Mutations in a nanobody designed against dihydroflavonol 4-reductase

The target, from the bifunctional dihydroflavonol 4-reductase/flavanone 4-reductase of Pentapetalae: MDQKLESGKVCVTGASGFLASWLIKRLLLSGYHVTGTVRDPGNQKKLAHLWRLDGARERLRLVKADLMEEGSFDDAILGCHGVFHSASPVLKPSSDPKTEILEPAVEGTLNVLCSCKKNPSLRRVVLTSSSSAVRVLHS

The starting nanobody: EVQLVESGGGLVQAGGSLRLSCVASGIINDNDSLAWYRQPPGNERDWVATIQDRIISYADSVKGRFTVSRDNAKNTLYLQMNSLEPEDTATYYCWDSFEDIWGQGTLVTVSS

The site on the target combines the nonpolar side chains of Trp51 and Val63 with the positive charges of Arg52, Arg57, Arg61 and Lys64. The nanobody meets it with all three CDR loops, while its framework covers target Pro41, Gly42 and Gln44. Numbering is sequential along each chain and follows no antibody scheme. All structures and changes in binding are computed, and none has been checked by experiment. Each candidate adds one nanobody mutation to the working design, the best so far, and is compared with it.

Mutating phenylalanine 98 to isoleucine in CDR3 makes the modelled interaction far weaker. The original ring lies against target Trp51, Ala56 and Arg57. The mutant cannot be placed reliably, so its contacts are unknown, but a smaller, branched side chain may fill this space poorly.

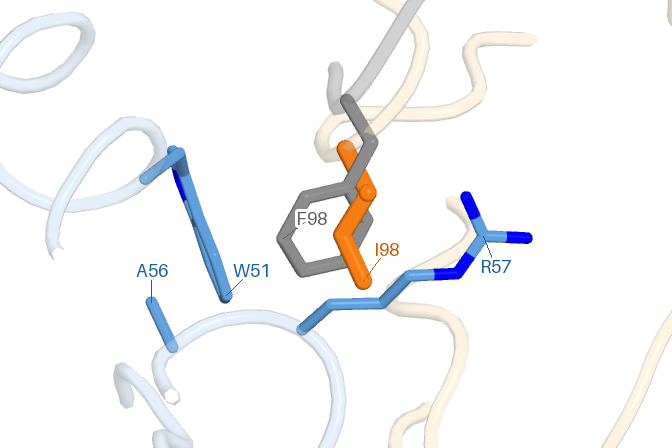
Phenylalanine 98 (gray) to isoleucine (orange), with target Trp51, Ala56 and Arg57 in blue. Throughout, dashed lines are the polar contacts of just the one model drawn; the text follows the consensus of the predictions, so the two can differ.

In CDR2, aspartate 53 to lysine is predicted to be very harmful. Aspartate rests against target Arg61 and forms a salt bridge with it, whereas lysine yields no dependable complex. Reversing the charge probably turns attraction into repulsion.

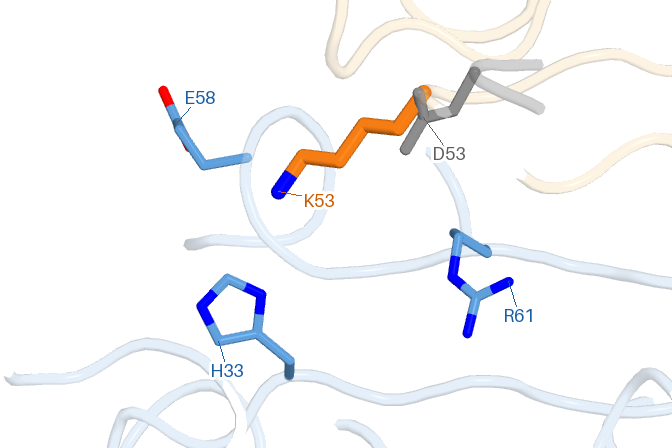
Aspartate 53 to lysine, with target His33, Glu58 and Arg61.

With serine 97 to alanine in CDR3, the modelled interface improves, and this candidate becomes the working design. Both residues touch target Trp51, so the contacts alone do not explain the gain. A methyl group may suit the indole ring better than a hydroxyl, which is costly to bury without a partner.

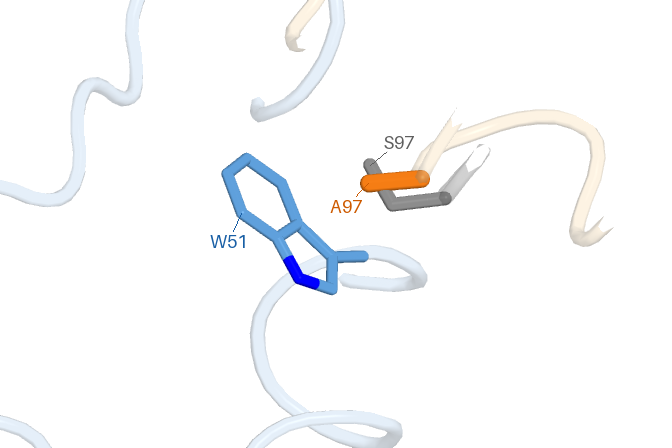
Serine 97 to alanine, beside target Trp51.

The candidate with serine 33 to alanine in CDR1 is predicted to bind more tightly, and the mutation is kept alongside Ala97. This position also touches target Trp51 before and after, again suggesting a preference for nonpolar neighbours. Elsewhere, nanobody Asp100 gains a salt bridge to target Arg52. Nanobody Asn31 and Gln52 lose hydrogen bonds to the target backbone, and Gln52 parts from Trp51.

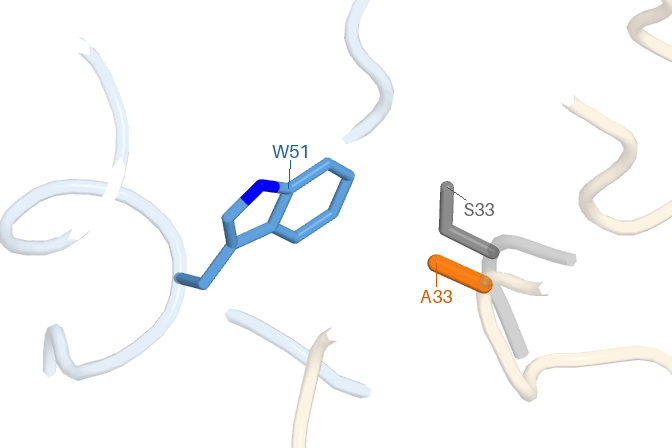
Serine 33 to alanine, beside target Trp51.

Tried again with both alanines present, phenylalanine 98 to isoleucine leaves the nanobody far less likely to bind, by the model. The ring that met target Trp51, Ala56 and Arg57 is gone, and no trustworthy arrangement emerges. The alanines apparently cannot make up for it.

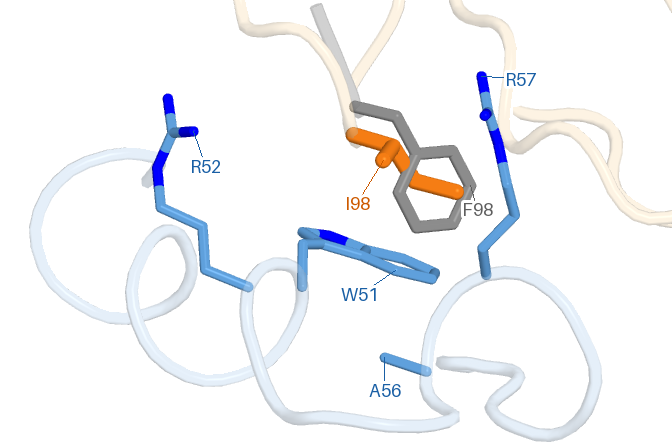
Phenylalanine 98 to isoleucine, with target Trp51, Arg52, Ala56 and Arg57.

Asparagine 31 to histidine in CDR1 leaves the modelled interaction about the same and is not adopted. Asparagine leans on target Arg57, while histidine touches target Glu58 and hydrogen bonds to the backbone of Arg57 and Leu60. Nanobody Gln52 recovers its lost contacts, but nanobody Asp32 loses its salt bridge to Arg57. The gains and losses may cancel.

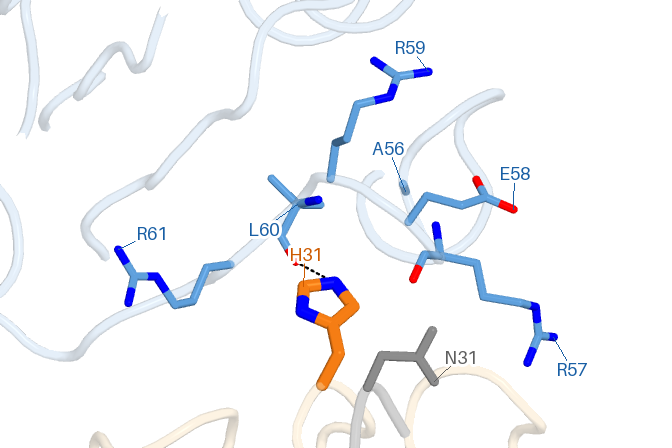
Asparagine 31 to histidine, with target Ala56 through Arg61.

Shortening glutamate 99 to aspartate in CDR3 is predicted to be harmless but brings no advantage, so glutamate stays. Either residue forms a salt bridge with target Arg57, which suggests that this pairing tolerates a small difference in reach.

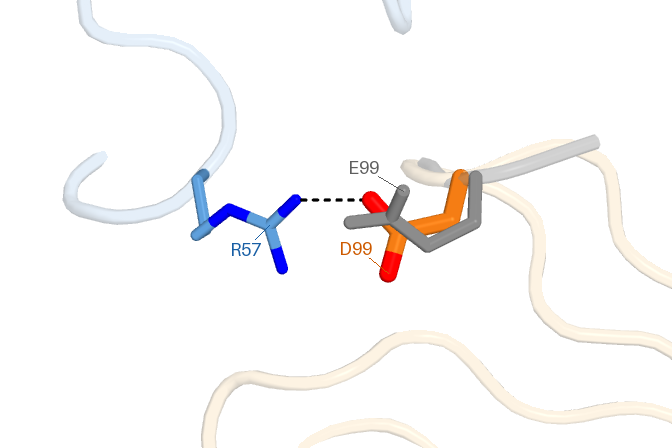
Glutamate 99 to aspartate, with target Arg57.

Predicted binding hardly changes on mutating aspartate 100 to phenylalanine in CDR3, and the working design stands. The salt bridge to target Arg52 gives way to ring contacts with target Ala48 and Arg52, while nanobody Tyr37 gains a hydrogen bond to target Gln44. These seem to offset the lost charge pair.

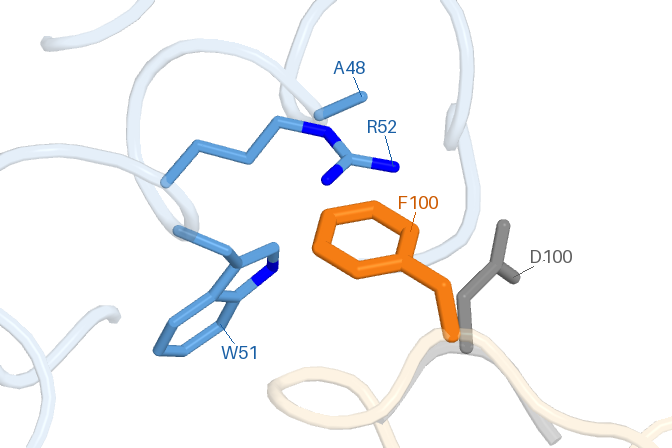
Aspartate 100 to phenylalanine, with target Ala48, Trp51 and Arg52.

Phenylalanine 98 to tyrosine is predicted to be severely harmful. Phenylalanine fits against target Trp51, Ala56 and Arg57, but the tyrosine candidate has no well-defined position on the target. Its extra hydroxyl may lack room or a partner. Taken with isoleucine, this suggests that being greasy or aromatic is not enough here.

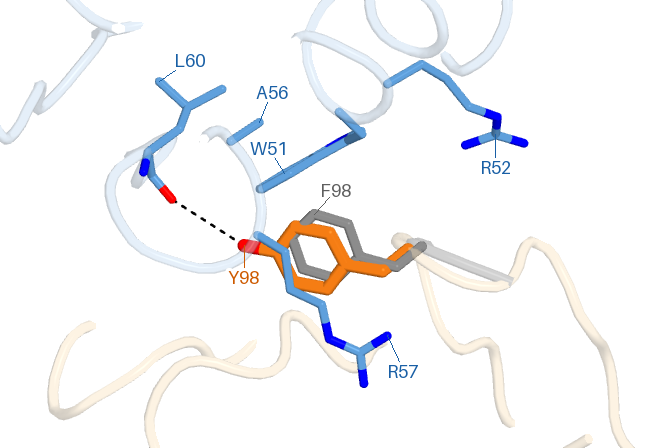
Phenylalanine 98 to tyrosine, with target Trp51, Arg52, Ala56, Arg57 and Leu60.

On changing aspartate 32 to tryptophan in CDR1, the modelled interface deteriorates sharply. The salt bridge to target Arg57 disappears and tryptophan finds no lasting contact, although nanobody Asn31 and Gln52 gain hydrogen bonds. The His31 candidate loses the same bridge without penalty, so the bulk of tryptophan may be part of the problem.

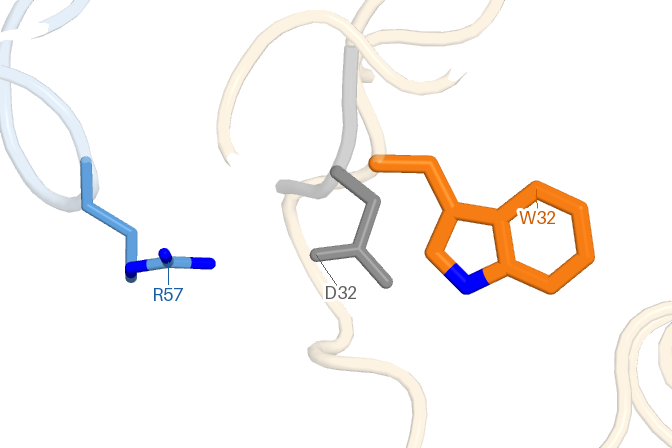
Aspartate 32 to tryptophan, with target Arg57.

A nanobody carrying asparagine 31 to proline is predicted to bind far more weakly. Asparagine's contact with target Arg57 is lost, and proline makes no consistent one of its own. Nanobody Asp32 also loses its salt bridge and Ile55 leaves target Arg61, despite gains at nanobody Gln52. Proline's restricted backbone may distort CDR1.

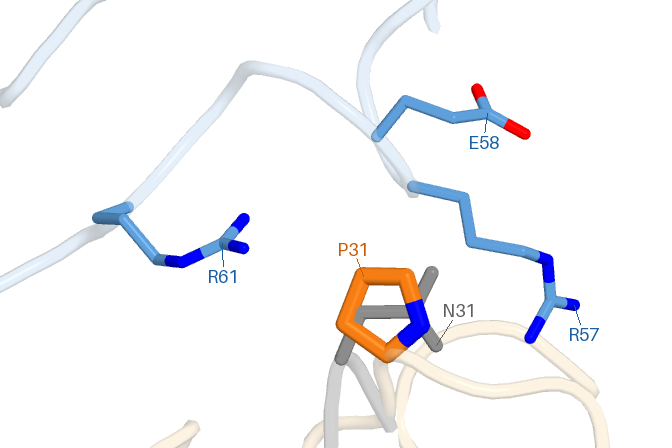
Asparagine 31 to proline, with target Arg57, Glu58 and Arg61.

With asparagine 31 to tyrosine, the modelled interaction gets weaker. Both side chains lie against target Arg57, so the contacts offer no clear reason. Tyrosine may be too large to settle against the target backbone as histidine does.

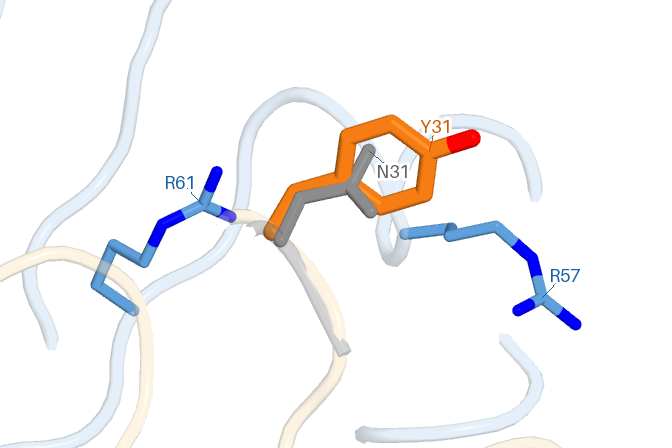
Asparagine 31 to tyrosine, with target Arg57 and Arg61.

Alanine 97 to proline makes binding much less likely, by the model. Contact with target Trp51 survives, but alanine's backbone hydrogen bond to target Arg52 does not. Nanobody Asn31 and Ile55 also part from target Arg57 and Arg61, respectively, while nanobody Gln52 gains hydrogen bonds. Proline is rigid and lacks an amide hydrogen, so it probably reshapes CDR3.

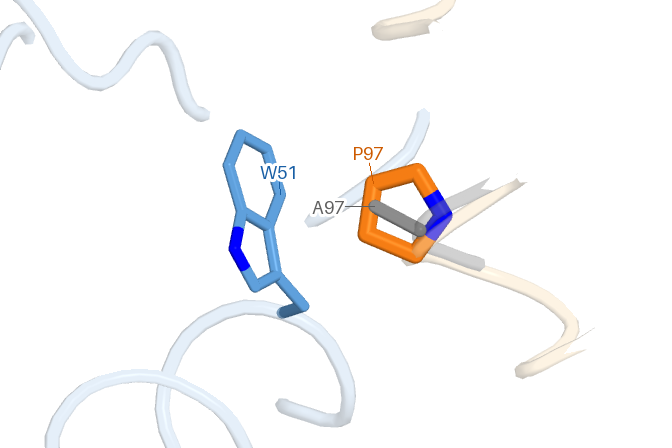
Alanine 97 to proline, beside target Trp51.

Trimming isoleucine 55 to valine in CDR2 is predicted to be harmful. Isoleucine spans target Arg61 and Val63, whereas valine reaches only Val63, and nanobody Asn31 loses contact with target Arg57. The shorter side chain seems to cover too little surface.

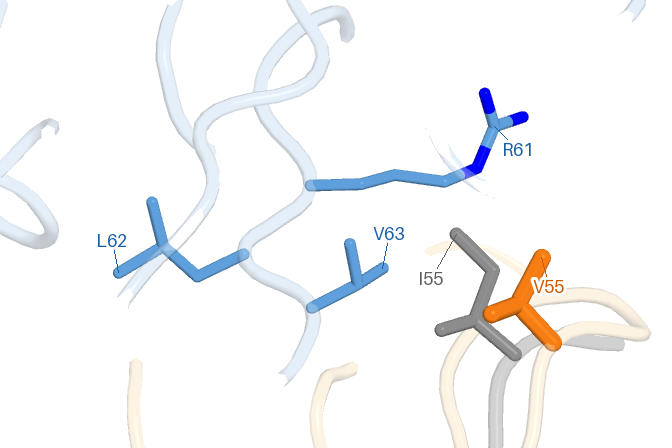
Isoleucine 55 to valine, with target Arg61, Leu62 and Val63.

Enlarging isoleucine 55 to phenylalanine makes the modelled interaction stronger, and the mutation joins the working design. The ring keeps contact with target Arg61 and Val63 and extends to target Thr35 and Asp75. Nanobody Gln52 regains target Trp51 and the Leu60 backbone, though some contacts elsewhere are lost. Broader coverage is a plausible cause and agrees with the valine result.

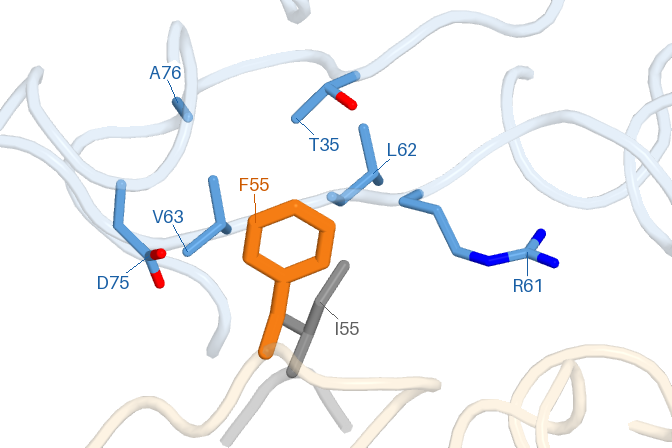
Isoleucine 55 to phenylalanine, with target Thr35, Arg61, Val63 and Asp75.

The best design overall combines serine 33 to alanine, isoleucine 55 to phenylalanine and serine 97 to alanine. Its interface is modelled with confidence, and it is predicted to bind far more tightly than the starting nanobody.

Its sequence: EVQLVESGGGLVQAGGSLRLSCVASGIINDNDALAWYRQPPGNERDWVATIQDRFISYADSVKGRFTVSRDNAKNTLYLQMNSLEPEDTATYYCWDAFEDIWGQGTLVTVSS

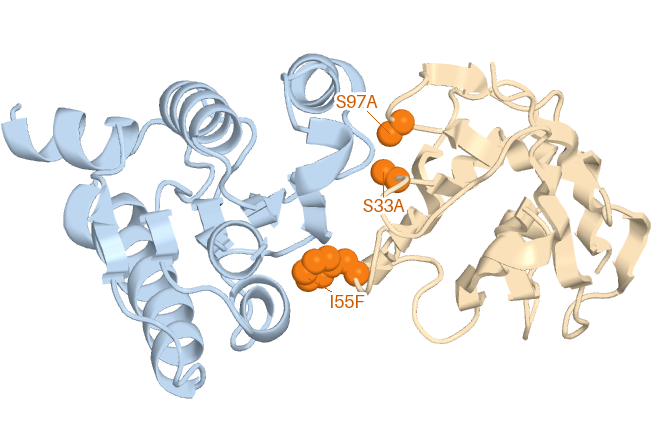
The final complex, with the target pale blue, the nanobody pale orange and the mutated side chains as orange spheres.

The predictions favor a binder that surrounds target Trp51 with nonpolar groups: small alanines at positions 33 and 97, and phenylalanine at 98. They also favor a broad ring at position 55, lying across target Arg61 and Val63. Around these patches, the binder's acidic residues meet the target's basic ones: Asp53 pairs with Arg61, Asp32 and Glu99 with Arg57, and Asp60 with Lys64. Binder Gln52, Arg54 and Ser57 hydrogen bond to the target backbone, and framework Tyr37, Trp47, Trp95 and Trp102 cover the region around target Gly42 and Gln44, although these positions and Asp60 remain untested.

In the model, the binder tolerates histidine at 31, aspartate at 99 and phenylalanine at 100. The predictions argue against isoleucine or tyrosine at 98, a positive charge at 53, a shorter side chain at 55, tryptophan at 32, tyrosine at 31, and proline at 31 or 97.